Client: My target is a DUF465 domain-containing protein from Bacteroidales, possibly just one domain of it: MKPFELRLAELHSRNSNHLRNLRAFAADADRIAAISREERQLIHEQIEHMSRLDAVLEQRMKLHNIPV

The starting binder is a nanobody, numbered sequentially along its chain: QVQLVESGGGSVQAGGSLRLSCAASGKTSSVGVMGWFRQAPGKEREGVAALIILDGRTYYADSVKGRFTVSLDNAKNTVYLQMNSLKPEDTALYYCAAQKIATPDNEYDDDLTYWGQGTQVTVSA

A model of the two together, with the target as the first chain:
């Protein structure tokens, strides 16, 4: 293992944690009801982009033989 | 600045055990990874075991899986390496390492890692 490989693993852990938290917010009916329809749409778009980023980070980890 | 102090190295017969400790002090809130690297004479330094502070995920070199365990005492900012079933091939200078939390723009920066001075582990056949 090289230092940069461990930093990549930490970056993935941190970004995955943010994505999990945002998905939990979007699944909370009371919290979603308290914001505008436009904000809800933007949050769903944000989740879509963060999900794609998470997949790219996993691919980078696989390239370096780092367990996901 | 982060300061790292290793202890627990020494000499042991093959099949034996040692426990390494590394106490971190200073700006430890900026650290995202703690772990252990080793360097044998004539070889490159290699990562042995590491722990992600955020979620406790651990990573091991294939050569040590099942024999070594990395753990963290968060209250003491101290990382441990329990080394069991030691082999002569484990003989090396062992370094504690602490890595700053990375961002996508700096993950290749080599000034993100703090190193200890190293502690010698010698395993006799």
């Amino acid at each position: 293992m090289k230092p940069f490989e461990l930093r990549l693993a930490e970056l993935h852990s941190r970004n995955s944690n943010h994505l999990r938290n945002l998905r939990a917010f979007a699944a909370d009916a009371d919290r979603i009801a308290a914001i505008s329809r436009e904000e809800r749409q933007l949050i769903h778009e944000q989740i879509e982009h963060m999900s794609r980023l998470d997949a790219v980070l996993e691919q980078r980890m696989k390239l370096h033989n780092i367990p996901v | 600045q982060v300061q790292l102090v290793e202890s627990g190295g020494g000499s042991v017969q093959a099949g034996g055990s040692l426990r390494l400790s590394c106490a971190a002090s200073g700006k430890t809130s900026s650290v995202g990874v703690m772990g252990w690297f080793r360097q044998a004479p004539g070889k490159e330094r290699e990562g042995v075991a590491a722990l992600i502070i955020l979620d406790g995920r651990t990573y091991y070199a294939d050569s040590v899986k099942g024999r070594f365990t990395v753990s963290l005492d968060n209250a003491k900012n101290t990382v441990y390496l329990q080394m069991n079933s030691l082999k002569p091939e484990d003989t090396a200078l062992y370094y504690c390492a602490a890595q700053k939390i990375a961002t996508p723009d700096n993950e290749y920066d080599d000034d993100l890692t703090y190193w200890g001075q190293g502690t010698q582990v010698t395993v006799s056949a």

How does it sit?

Consultant: Every structure and binding effect here is a model prediction, so experiments could disagree. The nanobody lies along a target helix. Its V33, F37, A50 and Y59 surround target L6, and Y59 also reaches the target's tail. CDR2 follows the helix to target S13 and R14, while CDR3 gathers around target R7 and extends to F4 and R60. Each variant edits the template, meaning the best binder so far.

Client: Binder I52 rests on target A9 and E10, Q99 hydrogen-bonds to target P3's backbone and R7, and A102 touches R7. Would I52K+Q99I+A102D leave binding unaffected?

Consultant: No, predicted binding drops, and no reliable pose emerges. New charges at close-fitting positions may be costly, but the edits can't be separated.

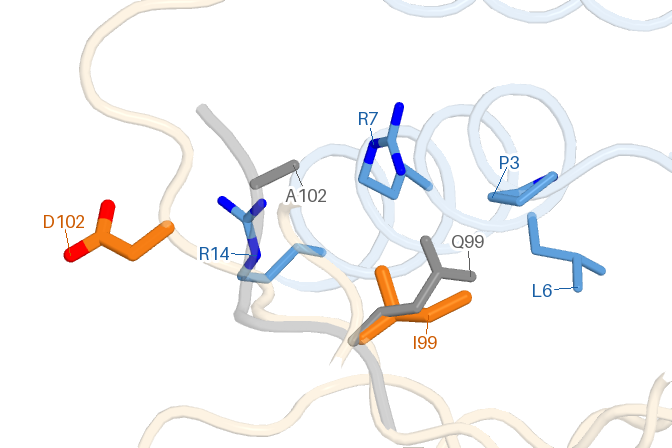
Q99I and A102D, laid onto the earlier design's pose, near target P3, L6, R7 and R14, with old side chains gray, new ones orange and target residues blue. The close-ups each come from a single predicted structure, whose polar contacts are dashed; a bond that most other predictions lack is treated as absent in the text.

Client: In CDR2, D55 hydrogen-bonds to target S13, while Y59 covers target L6, A9, I66 and P67 and bonds to P67's backbone. Is D55G+Y59N an upgrade?

Consultant: No, a predicted downgrade, with the placement uncertain. Asparagine probably can't bridge helix and tail like an aromatic ring, and glycine has no side chain to offer S13.

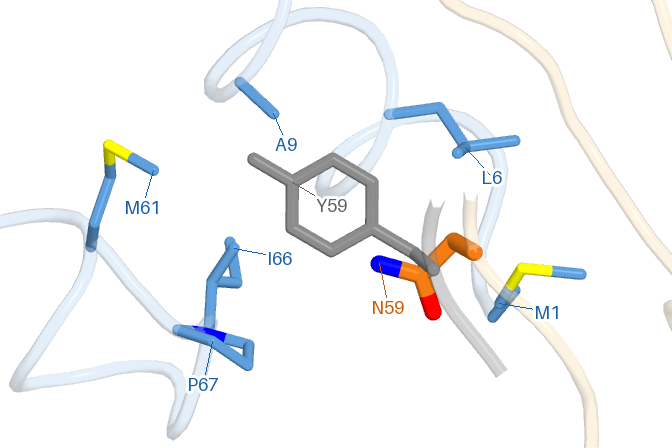
Y59N beside target L6, A9, I66 and P67.

Client: Y59E+I101P+D109G changes that tyrosine and, in CDR3, I101 against target R14 and D109, which grazes target R7. Is binding lower or higher?

Consultant: Lower, in the prediction, with no clear pose. Glutamate seems ill suited to the tyrosine's nonpolar surroundings, though proline and glycine could also reshape CDR3.

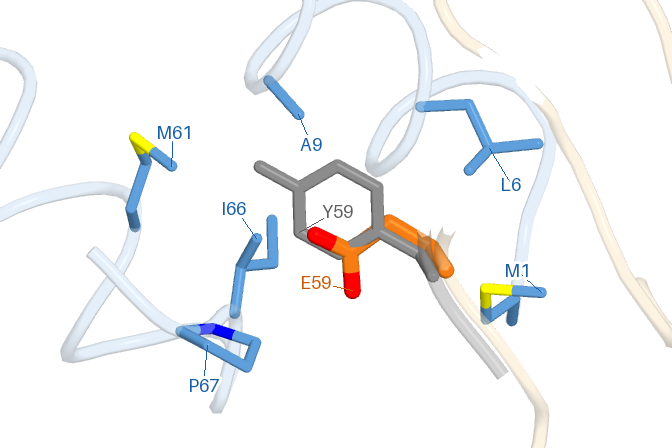
Y59E among target L6, A9, I66 and P67.

Client: Binder L54 leans on target R14, and Y108 on target F4. Does binding stay the same with L54D+Y108S?

Consultant: No, it is expected to fall, and the complex can't be placed reliably. Both edits trade nonpolar surface for a small polar group, which a possible attraction between aspartate and R14 apparently doesn't repay.

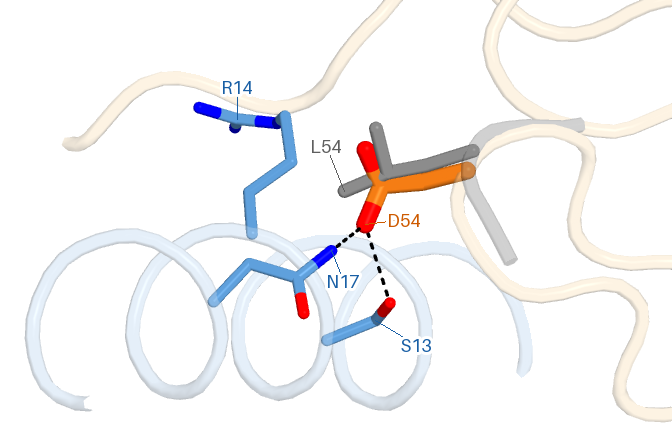
L54D near target S13, R14 and N17.

Client: D55N+Q99L alters the binder's hydrogen-bond partners for target S13 and for P3 and R7. An upgrade?

Consultant: Yes, a predicted upgrade, and it becomes the template. N55 keeps the S13 bond. L99 gives up glutamine's hydrogen bonds but nestles against target P3, L6 and R7. Binder L54 also reaches target N17, and binder T113 bonds to R7. I infer that this hollow suits a nonpolar side chain, although removing the charge at 55 may contribute.

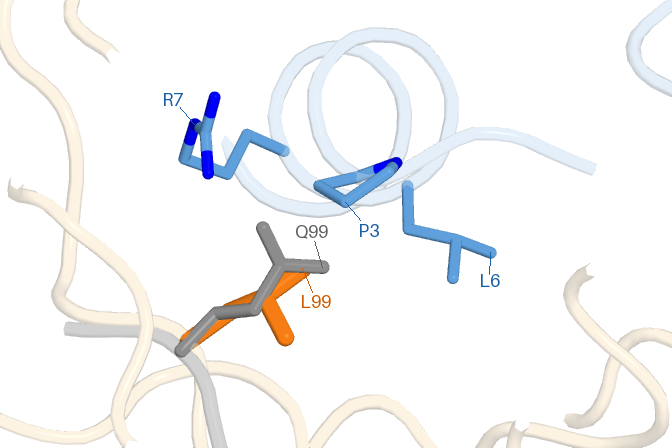
Q99L against target P3, L6 and R7.

Client: Binder I52 meets target A9 and E10, and L54 now meets R14 and N17. Does I52L+L54Y lower or raise binding?

Consultant: It lowers modelled binding. L52 keeps the same partners, and Y54 adds contact with target S13 and a hydrogen bond to N17, but N55 loses its S13 bond. The ring may crowd its neighbour.

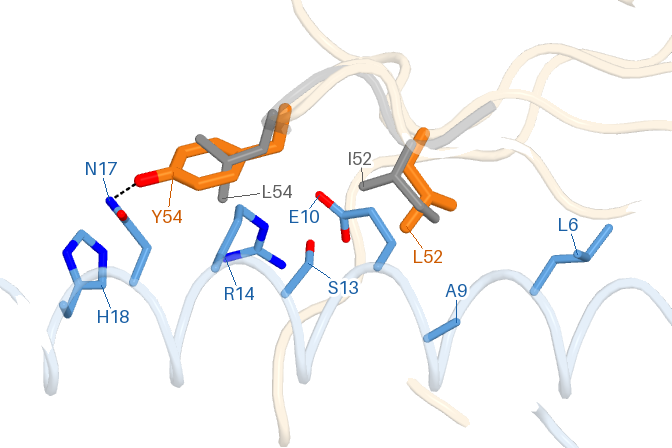
I52L and L54Y along target A9, E10, S13, R14 and N17.

Client: L99N+I101T+Y108N changes the CDR3 residues against target P3, L6 and R7, against R14, and against F4. Is binding unaffected?

Consultant: No, it is predicted to drop sharply, with no dependable pose. Making all these positions polar probably strips away too much hydrophobic contact.

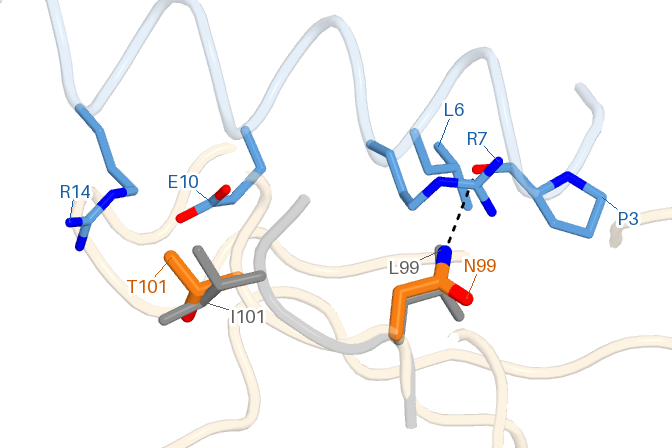
L99N and I101T near target P3, L6, R7, E10 and R14.

Client: In CDR1, G32 just brushes target E10. Is G32Y+I52T+L99K, which also alters the contacts with target A9 and the hollow beside L6, an improvement?

Consultant: No, a large predicted downgrade, and the binding arrangement is unresolved. Tyrosine may not fit where glycine sat, and lysine would bring positive charge beside target R7.

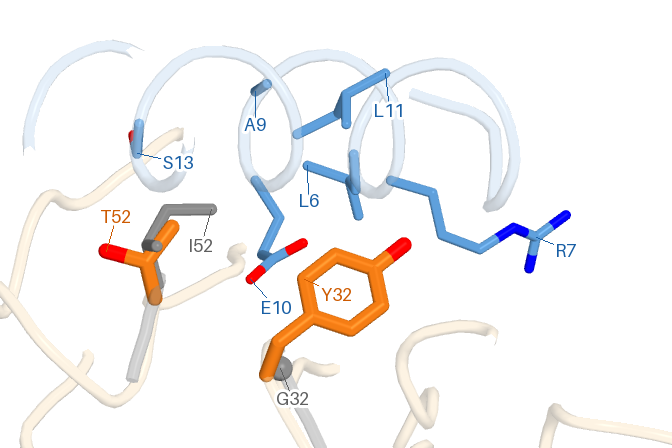
G32Y and I52T, laid onto the earlier design's pose, near target L6, A9, E10 and S13.

Client: Binder L54 and I101 both touch target R14, and L54 also N17. Is binding lower or higher after L54F+I101V?

Consultant: Lower, as computed. F54 adds target S13, but V101 only skims E10 and R14. Binder N55 loses its bond to S13, and binder E107 its backbone bond to R7. Both rings at 54 coincide with losing the S13 bond, which suggests crowding.

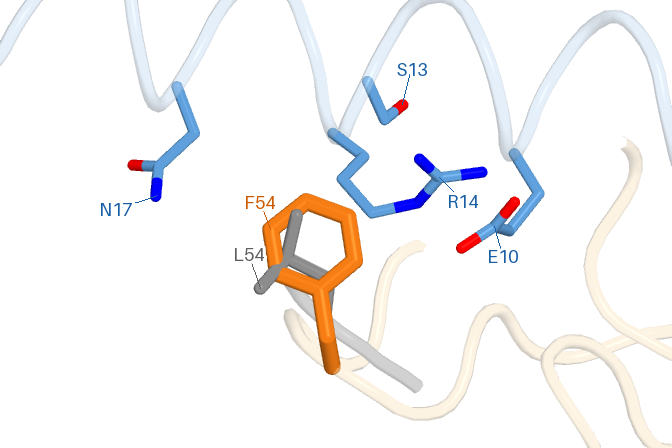
L54F beside target E10, S13, R14 and N17.

Client: Binder V33 sits against target L6 and E10, and R57 starts out bonded to the backbone of target P67 and V68. Would V33Y+R57H leave binding as it is?

Consultant: No, the prediction is a steep fall, without a trustworthy pose. Tyrosine may be too large beside L6, and histidine too short to reach the tail.

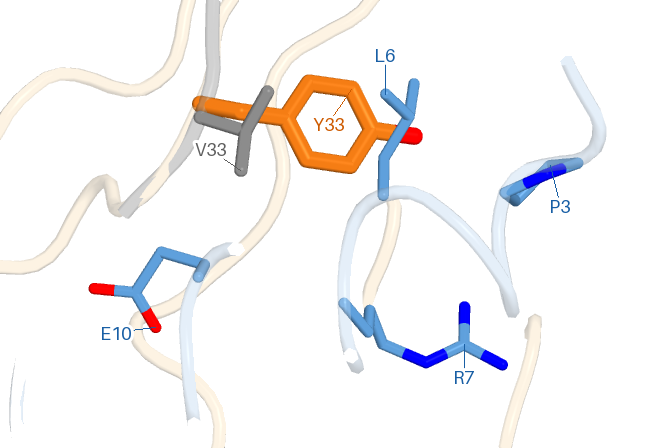
V33Y near target P3, L6, R7 and E10.

Client: Is L99F+Y108P an upgrade? Those binder positions meet target P3, L6 and R7, and target F4, respectively.

Consultant: No, a modelled downgrade. Both keep their partners, but binder A102 leaves R7, binder E107 loses its salt bridge to target R60, and L54 shifts from target N17 to S13. A bulkier ring or a constraining proline may displace CDR3.

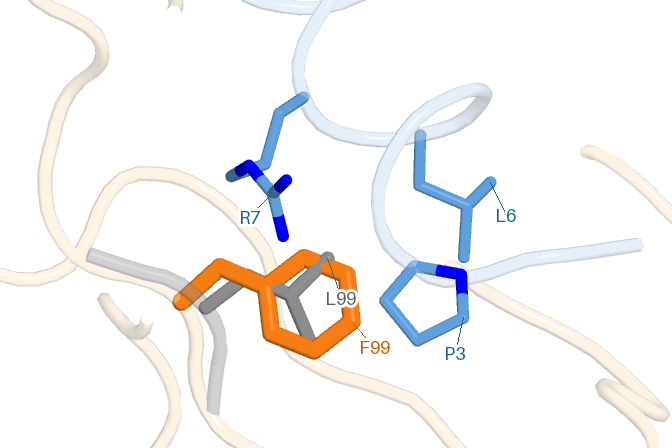
L99F against target P3, L6 and R7.

Client: Binder V31 has no consistent contact, and I101 touches target R14. E107 has the R60 salt bridge, touches target L11 and bonds to R7 through the backbone. Lower or higher after V31I+I101E+E107I?

Consultant: Higher, by prediction, so this is the new template. I31 still makes no lasting contact, and E101 lies against R14, where its charge may help. I107 gives up the salt bridge, keeps the backbone bond and fits against target F4, R7, L8 and L11. Covering that largely hydrophobic patch plausibly outweighs an ion pair, though no edit is isolated.

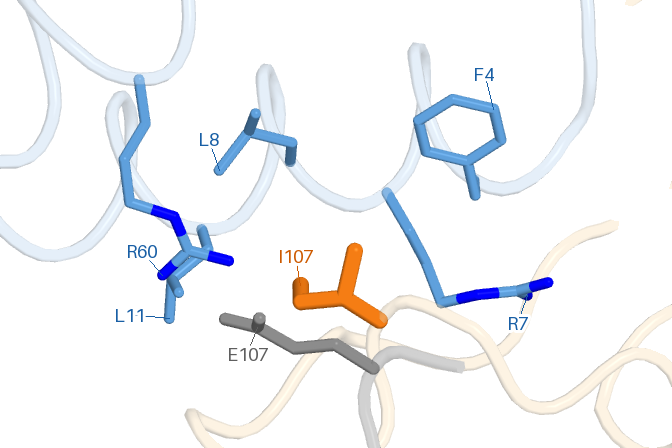
E107I among target F4, R7, L8, L11 and R60.

Client: G32L+I107P replaces that isoleucine and the glycine skirting target E10. Is binding unchanged?

Consultant: No, expected binding falls heavily, and no pose is convincing. Proline lacks a backbone NH and restricts the loop, which could disrupt the R7 bond. Leucine may also be too bulky at 32.

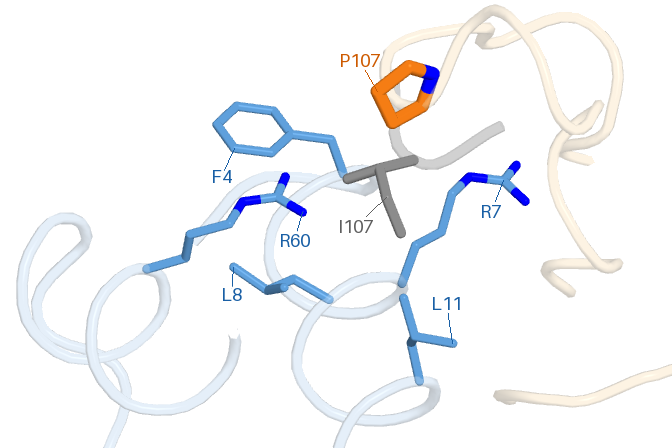
I107P near target F4, R7, L8 and L11.

Client: In CDR3, K100 grazes target R7, and T113 now only grazes P3 and R7. Is K100P+T113V an upgrade?

Consultant: Yes, a predicted upgrade, and it takes over as the template. P100 has no consistent contact, while V113 settles against target P3. Binder L112 gains a backbone bond to R7, although I107 loses target F4. Valine likely suits the nonpolar P3, and proline may steady the loop while removing a positive charge near R7.

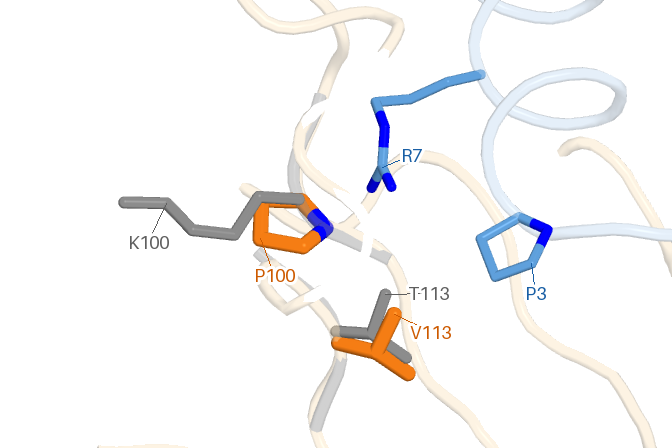
K100P and T113V near target P3 and R7.

Client: L99S+E101G changes the binder residues against target P3, L6 and R7, and against R14. Which way does binding go?

Consultant: Far lower, in the model. S99 retains only R7, and G101 hardly reaches E10 or R14. Binder I107 regains target F4, but I52 and N55 lose target S13, and L112 its R7 bond. The small residues probably leave gaps that loosen the wider interface.

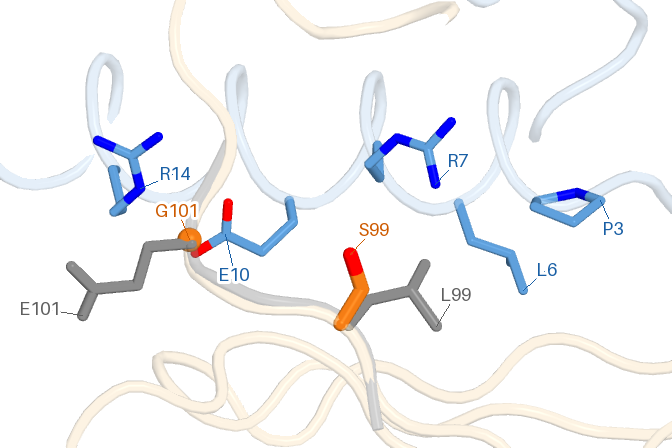
L99S and E101G facing target P3, L6, R7, E10 and R14.

Client: With binder E101 on target R14 and Y108 on target F4, would E101K+Y108L leave binding unaffected?

Consultant: No, a large drop is predicted. Both contacts persist, but K101 puts a positive charge close to R14. Repulsion is the likely explanation, though replacing the ring at 108 may also cost something.

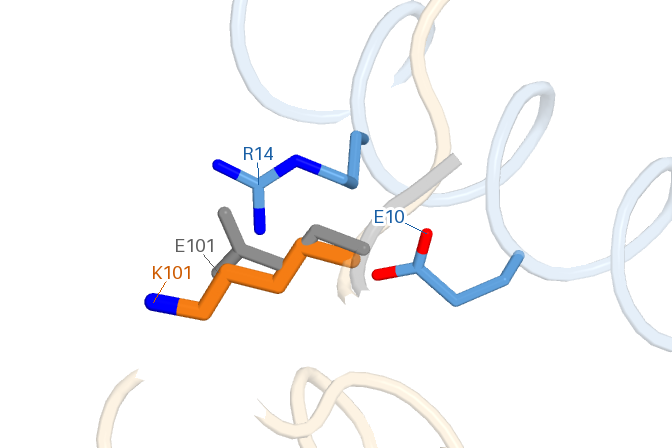
E101K beside target E10 and R14.

Client: Binder Y59 spans target L6, A9, I66 and P67, and L112 has its backbone bond to R7. Is Y59A+L112F an upgrade?

Consultant: No, a major computed downgrade, with the pose left in doubt. Alanine can't fill the space between helix and tail. Every replacement of Y59 fares badly, which suggests it matters, although each comes with other edits.

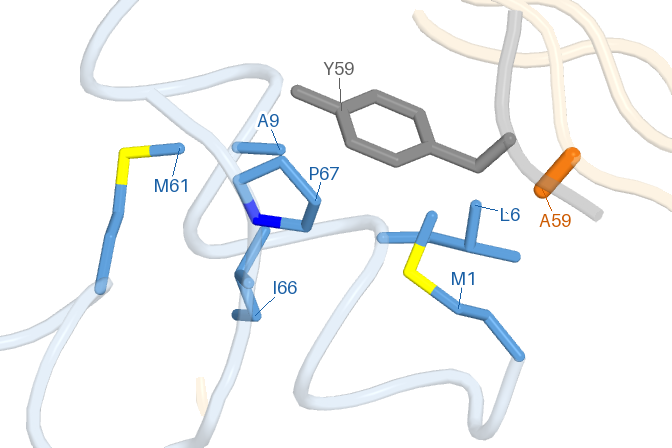
Y59A near target L6, A9, I66 and P67.

Client: Binder N106 and L112 both make backbone bonds to target R7. Is binding lower or higher with N106L+L112I?

Consultant: Predicted lower. I112 keeps its bond, but L106 merely brushes R7. Binder D110 gains a salt bridge to R7, while E101 comes near the like-charged target E10 and I52 loses target S13. The loop seems to rearrange at a net cost.

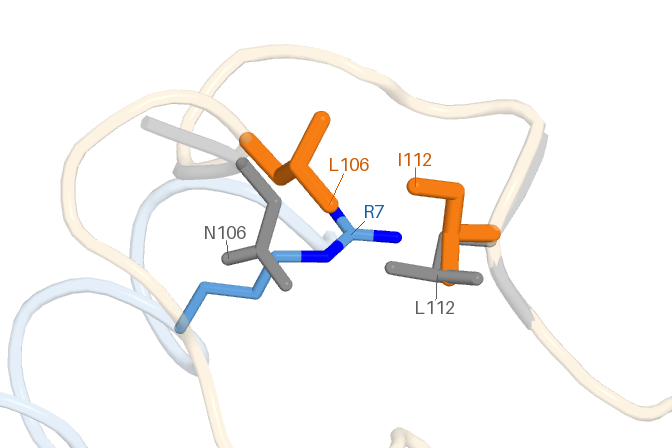
N106L and L112I around target R7.

Client: Binder N55 bonds to target S13, and I107 covers target R7, L8 and L11. Would N55D+I107E, restoring the starting residues, leave binding unaffected?

Consultant: No, predicted binding drops a long way. D55 keeps the S13 bond. E107 touches target F4 and recovers the R60 salt bridge, but loses L8, L11 and its hold on R7. Binder R57 gains bonds to target H12 and A9's backbone, I52 leaves S13, and E101 nears E10. This supports hydrophobic coverage at 107, though the charge at 55 could share the blame.

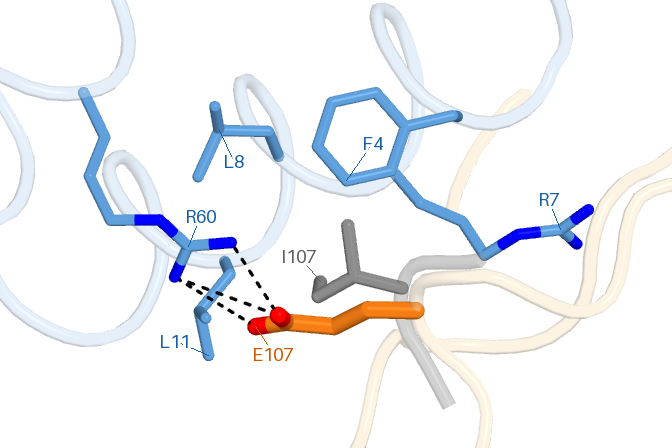
I107E among target F4, R7, L8, L11 and R60.

Client: Which design is best overall?

Consultant: The template carrying V31I+D55N+Q99L+K100P+I101E+E107I+T113V. It is predicted to bind far better than the start, with moderate confidence in its interface: QVQLVESGGGSVQAGGSLRLSCAASGKTSSIGVMGWFRQAPGKEREGVAALIILNGRTYYADSVKGRFTVSLDNAKNTVYLQMNSLKPEDTALYYCAALPEATPDNIYDDDLVYWGQGTQVTVSA

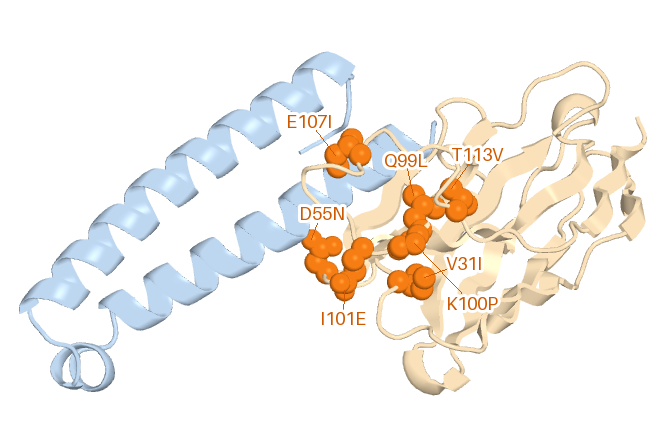
The whole final complex, with the target pale blue, the binder pale orange and side chains that differ from the start as orange spheres.

Client: So what does this target want from a binder?

Consultant: The predictions favor nonpolar coverage of its first helix: binder L99 against target P3, L6 and R7, I107 over L8 and L11, V113 on P3 and Y108 on F4. They favor keeping V33, F37 and A50 around target L6, I52 over A9 and E10, and the Y59 ring between helix and tail. Polar contacts fit around that core: CDR3 backbone bonds to target R7, N55 bonding to S13, and glutamate at 101 beside R14.

They disfavor small or polar replacements at binder 59 and 99, positive charge near target R7 or R14, bulk at binder 32 and 33, rings at 54, proline at 107, and trading hydrophobic contact for the R60 salt bridge. Since the edits come in groups, each single-position preference remains an inference.